User: The target is the addiction module toxin RelE from Nitrospiraceae: MGYHHSMKERYFTVIETEYYLGKARKILSEQQRDEVVTIVAQKPESGEMMQGTGGVYKFRYASQEGKGKRGGARIIHLPLVSRGKVYLLDMFEKNDKVNVTKAERNEMAQIVRVMKGRGT
The starting design is a 70-residue minibinder: DEELQRAARADVEADYEAALAILKKIYREKMAAAKSPEEKRKVVETIESVYTRLMKGMLPGPRIRIFKIQ

A model of the two together, with the target as the first chain:
């Protein structure tokens, strides 16, 4: 029953940055990492935008099979939808970090500003 | 597909190249506006932090995943 306009196929790219992978390998299985990639590929603006960052989003992903009811990982990502891509920027376990500080948000905003520099 | 991967990597590299050019511009602007050695030191520290995150921490990893839309 599914259909699509197959005359011209379009693609969406998810980039797992080195910083993200360094954390994700310690926290998520390979299968879980694939799931996170799929989530942001299907819904690039998943979760909530972080105030003051100019377009960074965060969402919560369950990081452990059958482990802890409140355990989870927070995924930090930058969707560049007009360019057909999402950058996975960072992640952390809920227990490691509760909130991002204002200084961290300001630094992230500068990173976003420079990453958006090729225009929109 | 090899061609899709190559194009995606080139596009990602172009993003970072542009980001670095903008960071250099910000550095020059902030240094020109700084009025004291302390202000200049803070500009350097800030720009180095952003540069480090960008180049040593935010560079794309070995994985670029390409999805067909729809």
């Amino acid at each position: 029953m599914g259909y699509h306009h197959s005359m011209k196929e379009r693609y969406f790219t998810v980039i797992e940055t080195e910083y993200y992978l360094g954390k994700a390998r310690k926290i998520l299985s390979e299968q879980q990492r694939d799931e996170v990639v799929t989530i942001v590929a299907q819904k690039p603006e998943s979760g909530e935008m972080m105030q003051g960052t100019g377009g960074v989003y965060k969402f919560r992903y369950a990081s452990q099979e059958g482990k802890g009811k409140r355990g989870g990982a927070r995924i930090i990502h930058l969707p560049l939808v007009s360019r057909g891509k999402v950058y996975l920027l960072d992640m952390f376990e809920k227990n490691d970090k509760v909130n991002v500080t204002k200084a961290e948000r300001n630094e992230m905003a500068q990173i976003v500003r420079v990453m958006k520099g090729r225009g929109t | 597909d090899e061609e899709l991967q190559r194009a995606a990597r080139a596009d990602v590299e172009a993003d970072y190249e542009a980001a670095l050019a903008i960071l250099k511009k910000i550095y020059r602007e902030k240094m020109a506006a700084a009025k004291s050695p302390e202000e200049k030191r803070k500009v350097v520290e800030t720009i180095e932090s952003v540069y480090t995150r960008l180049m040593k921490g935010m560079l794309p990893g070995p994985r670029i995943r390409i999805f067909k839309i729809q």
How does it sit?

Expert: The binder's two helices lie against a target surface that includes Tyr87, Ile111, Val114 and Met115. A short binder strand pairs with the target's backbone at Phe12, Val14 and Glu16. All structures and binding outcomes here are computer predictions, not measurements. Each step makes one or more swaps in the reference, the best binder so far.

User: Binder Phe67 rests on target Val14, Val37 and Ala41. Is binding lost with phenylalanine 67 to tyrosine?

Expert: No, it's predicted to be preserved. Tyr67 keeps the backbone hydrogen bond to target Phe12 and settles against Thr38 and Ala41, so the site seems to accept either ring. The reference stays.

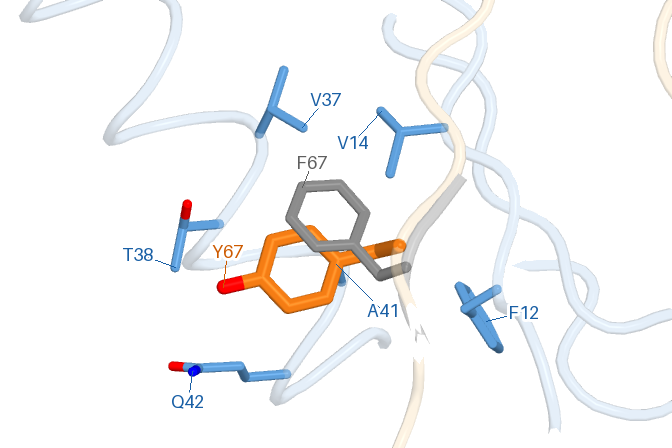
Phenylalanine 67 to tyrosine near target Val14, Val37 and Ala41, with the old side chain gray, the new one orange and target residues blue. In every panel, a dashed line is a polar contact in that particular model; only those that persist from model to model count as bonds in the text.

User: Binder Met58, in the loop, touches target Leu89 and Ile111. Would you expect methionine 58 to serine to loosen the hold?

Expert: No, the modelled hold tightens, and this becomes the reference. Ser58 gives up those greasy contacts for a hydrogen bond to target Glu18 involving the backbone. A small polar residue may let the loop settle more comfortably.

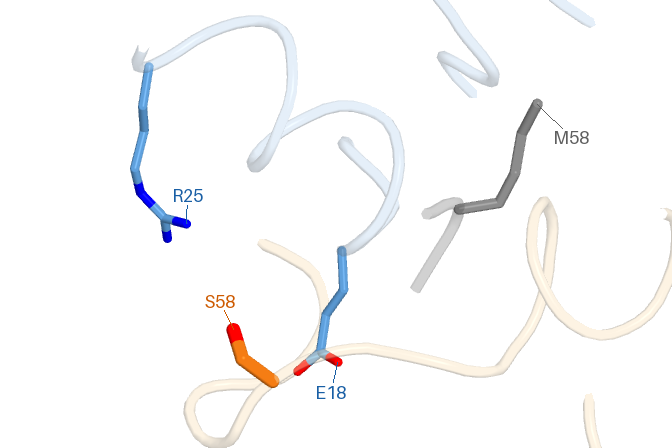
Methionine 58 to serine near target Glu18 and Arg25, with the old binder laid onto the new pose.

User: Binder Lys56, in the same loop, only grazes target Glu18. Is lysine 56 to glycine likely to strengthen binding?

Expert: Yes, it's predicted to, and Gly56 joins Ser58 in the reference. It merely brushes target Glu18 and Tyr19, so contacts don't explain the gain. Glycine's backbone freedom may suit this turn.

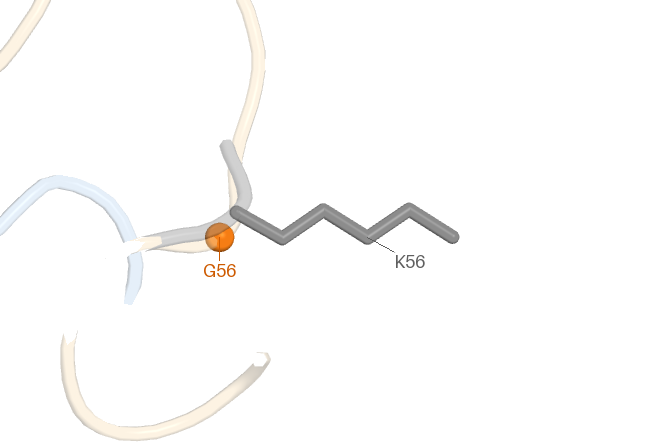
Lysine 56 to glycine, with no target residue close enough to be drawn.

User: Binder Ile22 meets target Val114 and Gly117, and binder Ser49 hydrogen-bonds to target Glu107. Is binding lost with isoleucine 22 to methionine plus serine 49 to lysine?

Expert: No, predicted binding holds steady. Met22 covers the same patch, while Lys49 leans on Glu107 without a hydrogen bond or salt bridge. Opposite charges evidently don't guarantee pairing. Neither swap is kept.

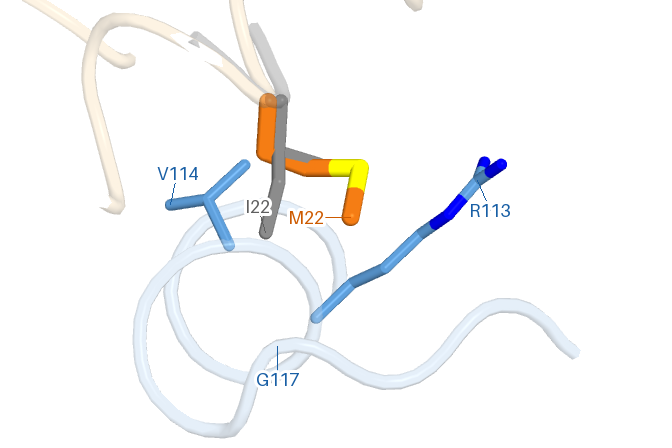
Isoleucine 22 to methionine beside target Arg113, Val114 and Gly117.

User: Binder Pro62, just before the strand, sits on target Ile15. Would you expect proline 62 to isoleucine to loosen the hold?

Expert: Yes, it loosens in the prediction, so the swap is dropped. Ile62 reaches target Thr17 as well as Ile15, but binder Asp15 loses touch with target Met115. Proline's rigidity may help position this version of the binder.

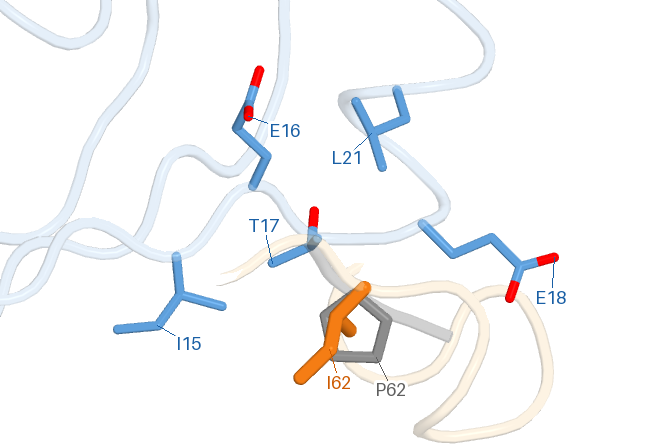
Proline 62 to isoleucine near target Ile15 and Thr17.

User: Binder Glu29 forms a salt bridge with target Arg113, and binder Thr46 skims target Asn106. Is glutamate 29 to glutamine plus threonine 46 to asparagine likely to strengthen binding?

Expert: No, the pair is predicted to be neutral and isn't kept. Gln29 has no lasting contact, and Asn46 just brushes target Glu107 and Gln110. That salt bridge appears dispensable.

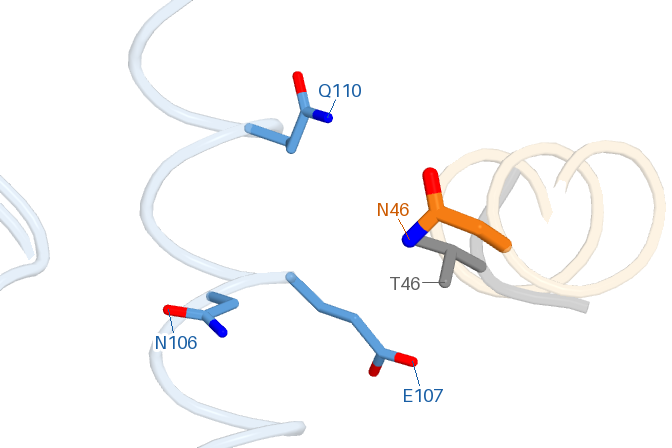
Threonine 46 to asparagine near target Asn106, Glu107 and Gln110.

User: Binder Arg53, in the second helix, pairs with target Asp90, Glu104 and Glu107 and touches Tyr19, Met108 and Ile111. Is binding lost with arginine 53 to isoleucine?

Expert: No, computed binding is preserved. Ile53 nestles against target Leu89 and Met108, and the first helix's contacts shift, bringing binder Ile22 onto target Ile111. Hydrophobic packing may offset the lost salt bridges. The reference stays.

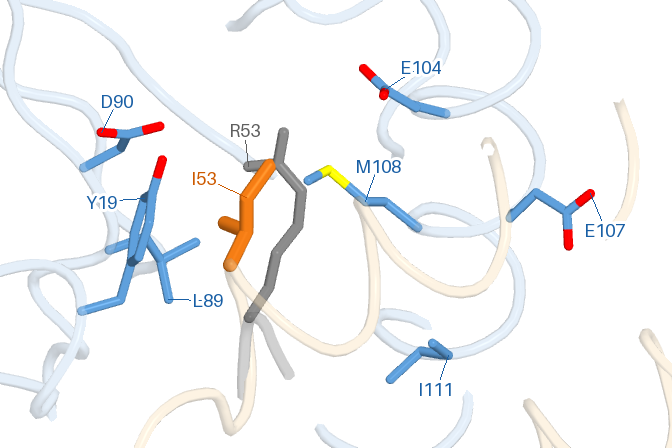
Arginine 53 to isoleucine among target Leu89, Asp90, Glu104, Glu107 and Met108.

User: Binder Pro62 touches target Ile15, and binder Phe67 touches target Val14, Val37 and Ala41. Would you expect proline 62 to serine plus phenylalanine 67 to tyrosine to loosen the hold?

Expert: Yes, the modelled hold loosens sharply, and both are dropped. Ser62 makes only glancing contacts, binder Gly61 loses its hydrogen bond to target Glu18, and Tyr67 sits as before. Since tyrosine alone is neutral in the starting design, suspicion falls on serine, though it isn't tested separately.

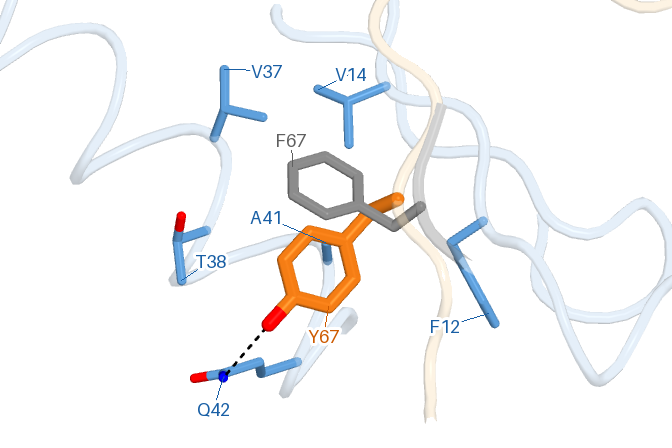
Phenylalanine 67 to tyrosine near target Val37, Thr38 and Ala41.

User: Binder Asp11 forms a salt bridge with target Lys85. Is aspartate 11 to glutamate likely to strengthen binding?

Expert: No, it's predicted to be neutral and isn't kept. Glu11 retains the bridge and lies along Lys85, suggesting that either acid's length will do.

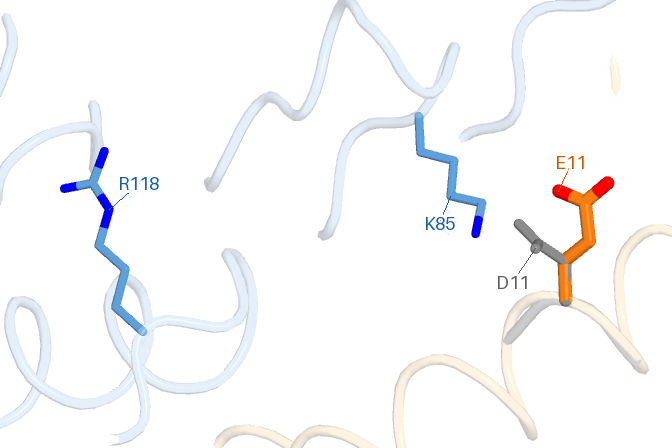
Aspartate 11 to glutamate near target Lys85 and Arg118.

User: Binder Thr52 leans on target Tyr19. Is binding lost with threonine 52 to isoleucine?

Expert: No, predicted binding is much the same. The similarly branched Ile52 meets the same ring, apparently gaining nothing from being greasier. Threonine stays.

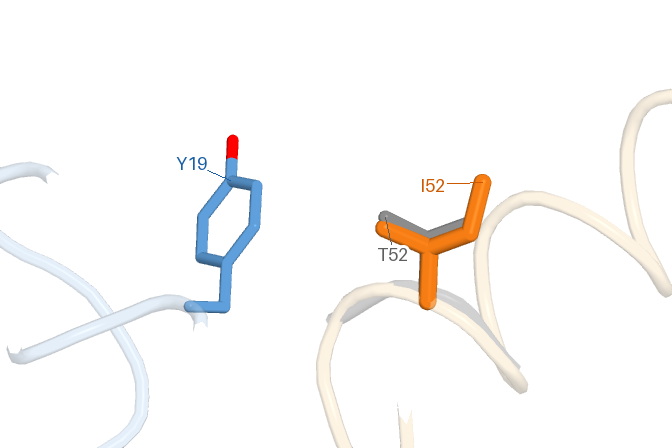
Threonine 52 to isoleucine beside target Tyr19.

User: Binder Ile26 touches target Arg113. Would you expect isoleucine 26 to alanine to loosen the hold?

Expert: No, the computed hold is unchanged. Ala26 has no stable contact, and binder Glu29 also lets go of Arg113, so this edge probably contributes little. The reference stays.

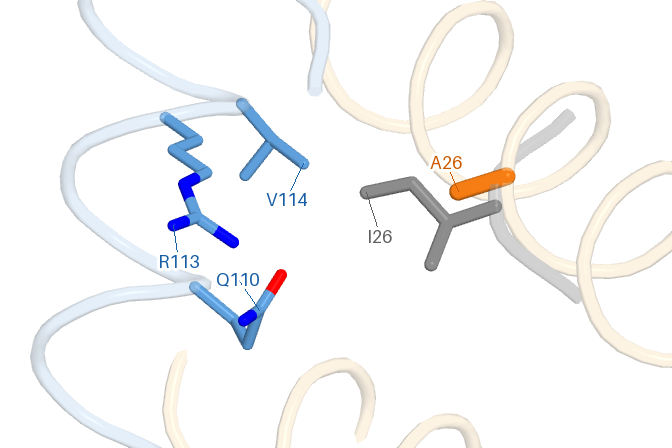
Isoleucine 26 to alanine near target Gln110, Arg113 and Val114.

User: Binder Ile22 lies on target Val114 and Gly117, and binder Phe67 on target Val14, Val37 and Ala41. Is isoleucine 22 to tyrosine plus phenylalanine 67 to leucine likely to strengthen binding?

Expert: No, the pair is predicted to weaken it and is dropped. Tyr22 keeps only Val114, while Leu67 loses Val14 and picks up Thr38. Added bulk at 22 or the missing ring at 67 could be responsible.

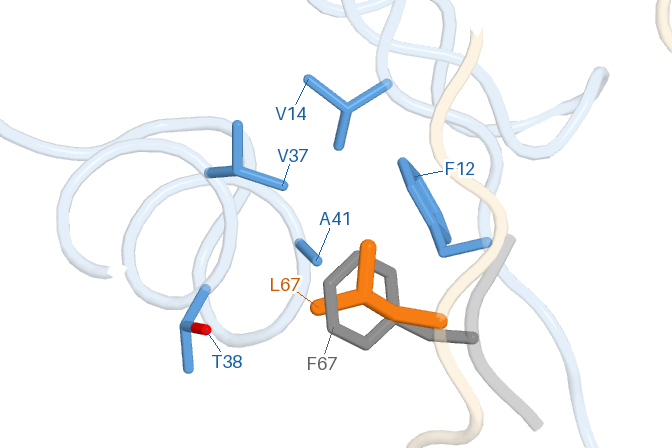
Phenylalanine 67 to leucine near target Val14, Val37, Thr38 and Ala41.

User: Binder Ser49 hydrogen-bonds to target Glu107. Is binding lost with serine 49 to valine?

Expert: No, it's preserved in the prediction. Val49 still touches Glu107, but the hydrogen bond goes, as does binder Arg53's bridge to that residue. Neither seems essential. Serine stays.

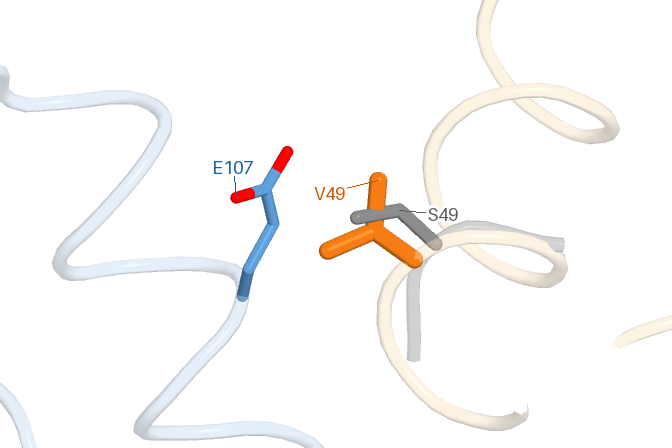
Serine 49 to valine beside target Glu107.

User: Binder Glu3 has no regular target contact, while binder Leu54 rests on target Met115. Would you expect glutamate 3 to arginine plus leucine 54 to proline to loosen the hold?

Expert: Yes, the modelled hold is far looser, so both are dropped. Arg3 engages nothing, and Pro54 meets target Tyr19 instead. Proline is the likelier cause, since it removes leucine's hydrophobic reach and tends to disrupt helices, but the swaps aren't separated.

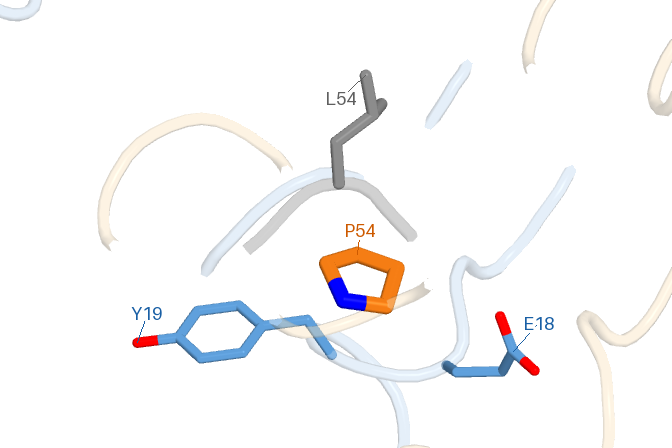
Leucine 54 to proline near target Glu18 and Tyr19, with the old binder laid onto the new pose.

User: Binder Ala14 makes no lasting contact, and binder Ile69 lies against target Arg10, Tyr11 and Phe12. Is alanine 14 to tryptophan plus isoleucine 69 to serine likely to strengthen binding?

Expert: No, the prediction is about level, and neither is kept. Trp14 only grazes target Arg118. Ser69 loses the packing but retains the backbone hydrogen bond to Arg10, which may be what matters there.

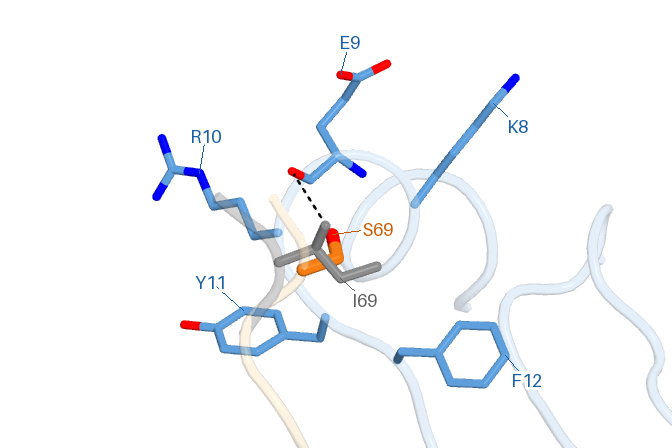
Isoleucine 69 to serine near target Arg10, Tyr11 and Phe12.

User: Binder Val50 touches target Glu107 and Gln110, and binder Ile66 touches target Tyr11. Is binding lost with valine 50 to proline plus isoleucine 66 to methionine?

Expert: Yes, predicted binding declines steeply, and both are dropped. Met66 still meets Tyr11, whereas Pro50 has no settled contact. Lacking a backbone NH, proline plausibly distorts the second helix, though methionine can't be cleared.

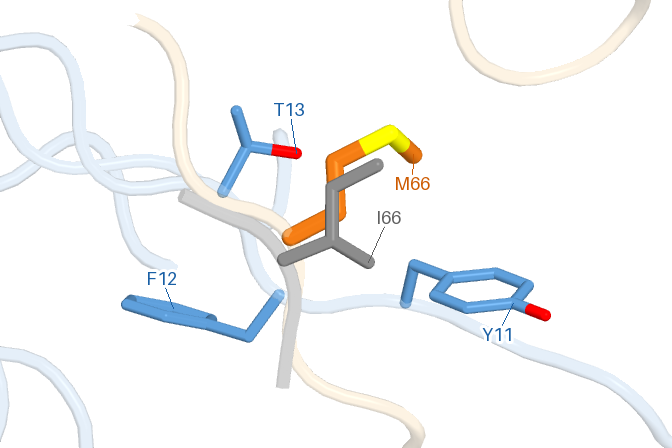
Isoleucine 66 to methionine near target Tyr11, Phe12 and Thr13.

User: Binder Tyr16 sits against target Tyr87. Would you expect tyrosine 16 to methionine to loosen the hold?

Expert: No, the expected hold is unchanged. Met16 touches target Tyr87 and Met115, so a ring seems unnecessary here. The reference stays.

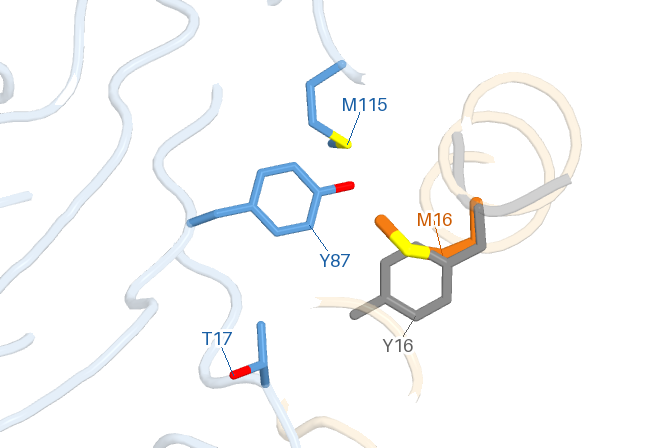
Tyrosine 16 to methionine near target Tyr87 and Met115.

User: Binder Arg53 still pairs with target Asp90, Glu104 and Glu107, and binder Pro62 still touches target Ile15. Is arginine 53 to isoleucine plus proline 62 to isoleucine likely to strengthen binding?

Expert: Yes, predicted binding improves, and this becomes the reference. Ile53 meets target Leu89 and Met108, and Ile62 meets Ile15. Separately these swaps are neutral and harmful, respectively, so the gain belongs to the combination. Perhaps the shift accompanying Ile53 favors a less rigid loop, but the contacts, much like those with Ile53 alone, don't settle it.

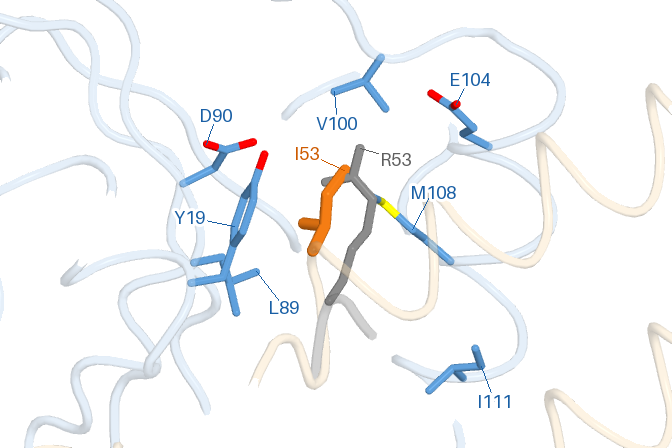
Arginine 53 to isoleucine near target Leu89, Met108 and Ile111.

User: Binder Leu54 now rests on target Ile111. Is binding lost with leucine 54 to glutamate?

Expert: Yes, computed binding falls sharply, so leucine stays. Glu54 lies against target Met108, and burying a charge among hydrophobic residues is probably costly. Like the proline variant, this suggests the site needs a sizeable nonpolar side chain.

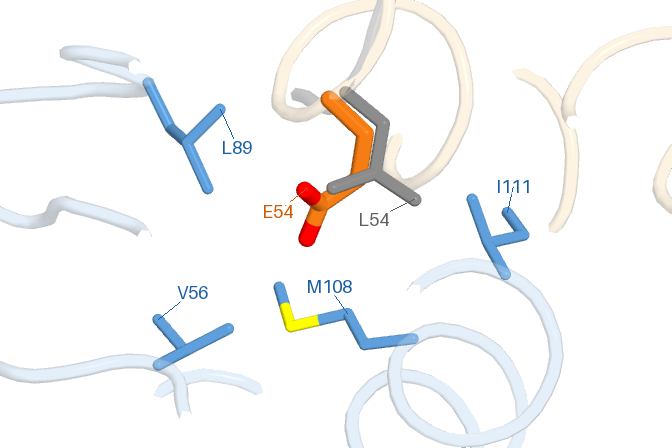
Leucine 54 to glutamate near target Leu89, Met108 and Ile111.

User: Which design is best overall?

Expert: The one carrying Ile53, Gly56, Ser58 and Ile62. It is predicted to bind far better than the start, with a confidently modelled interface: DEELQRAARADVEADYEAALAILKKIYREKMAAAKSPEEKRKVVETIESVYTILMGGSLPGIRIRIFKIQ

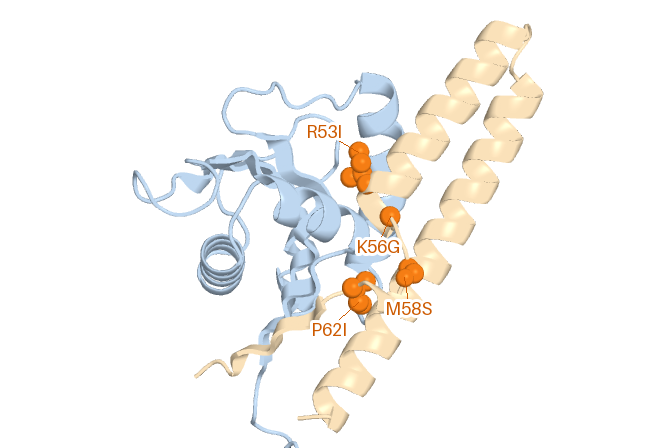
The whole final complex, with the target pale blue, the binder pale orange and side chains that differ from the start as orange spheres.

User: What does this target want from a binder?

Expert: The predictions favor hydrophobic residues at binder positions 53 and 54, against target Leu89, Met108 and Ile111, although Ile53 pays off only alongside Ile62. They favor small loop residues, with Gly56 and Ser58 hydrogen-bonding to target Tyr19 and Glu18 in the final model.

The binder's strand stays paired with the target's, with an aromatic ring at 67 near target Ala41. Binder Asp11 and Asp15 face target Arg83, Lys85 and Arg118, and binder Arg63 and Arg65 meet target acids, though these charges are never removed to test them. Binder positions 16, 26, 49 and 52 look tolerant.

The predictions argue against a negative charge at 54 and, less directly, against proline in the second helix or serine at 62.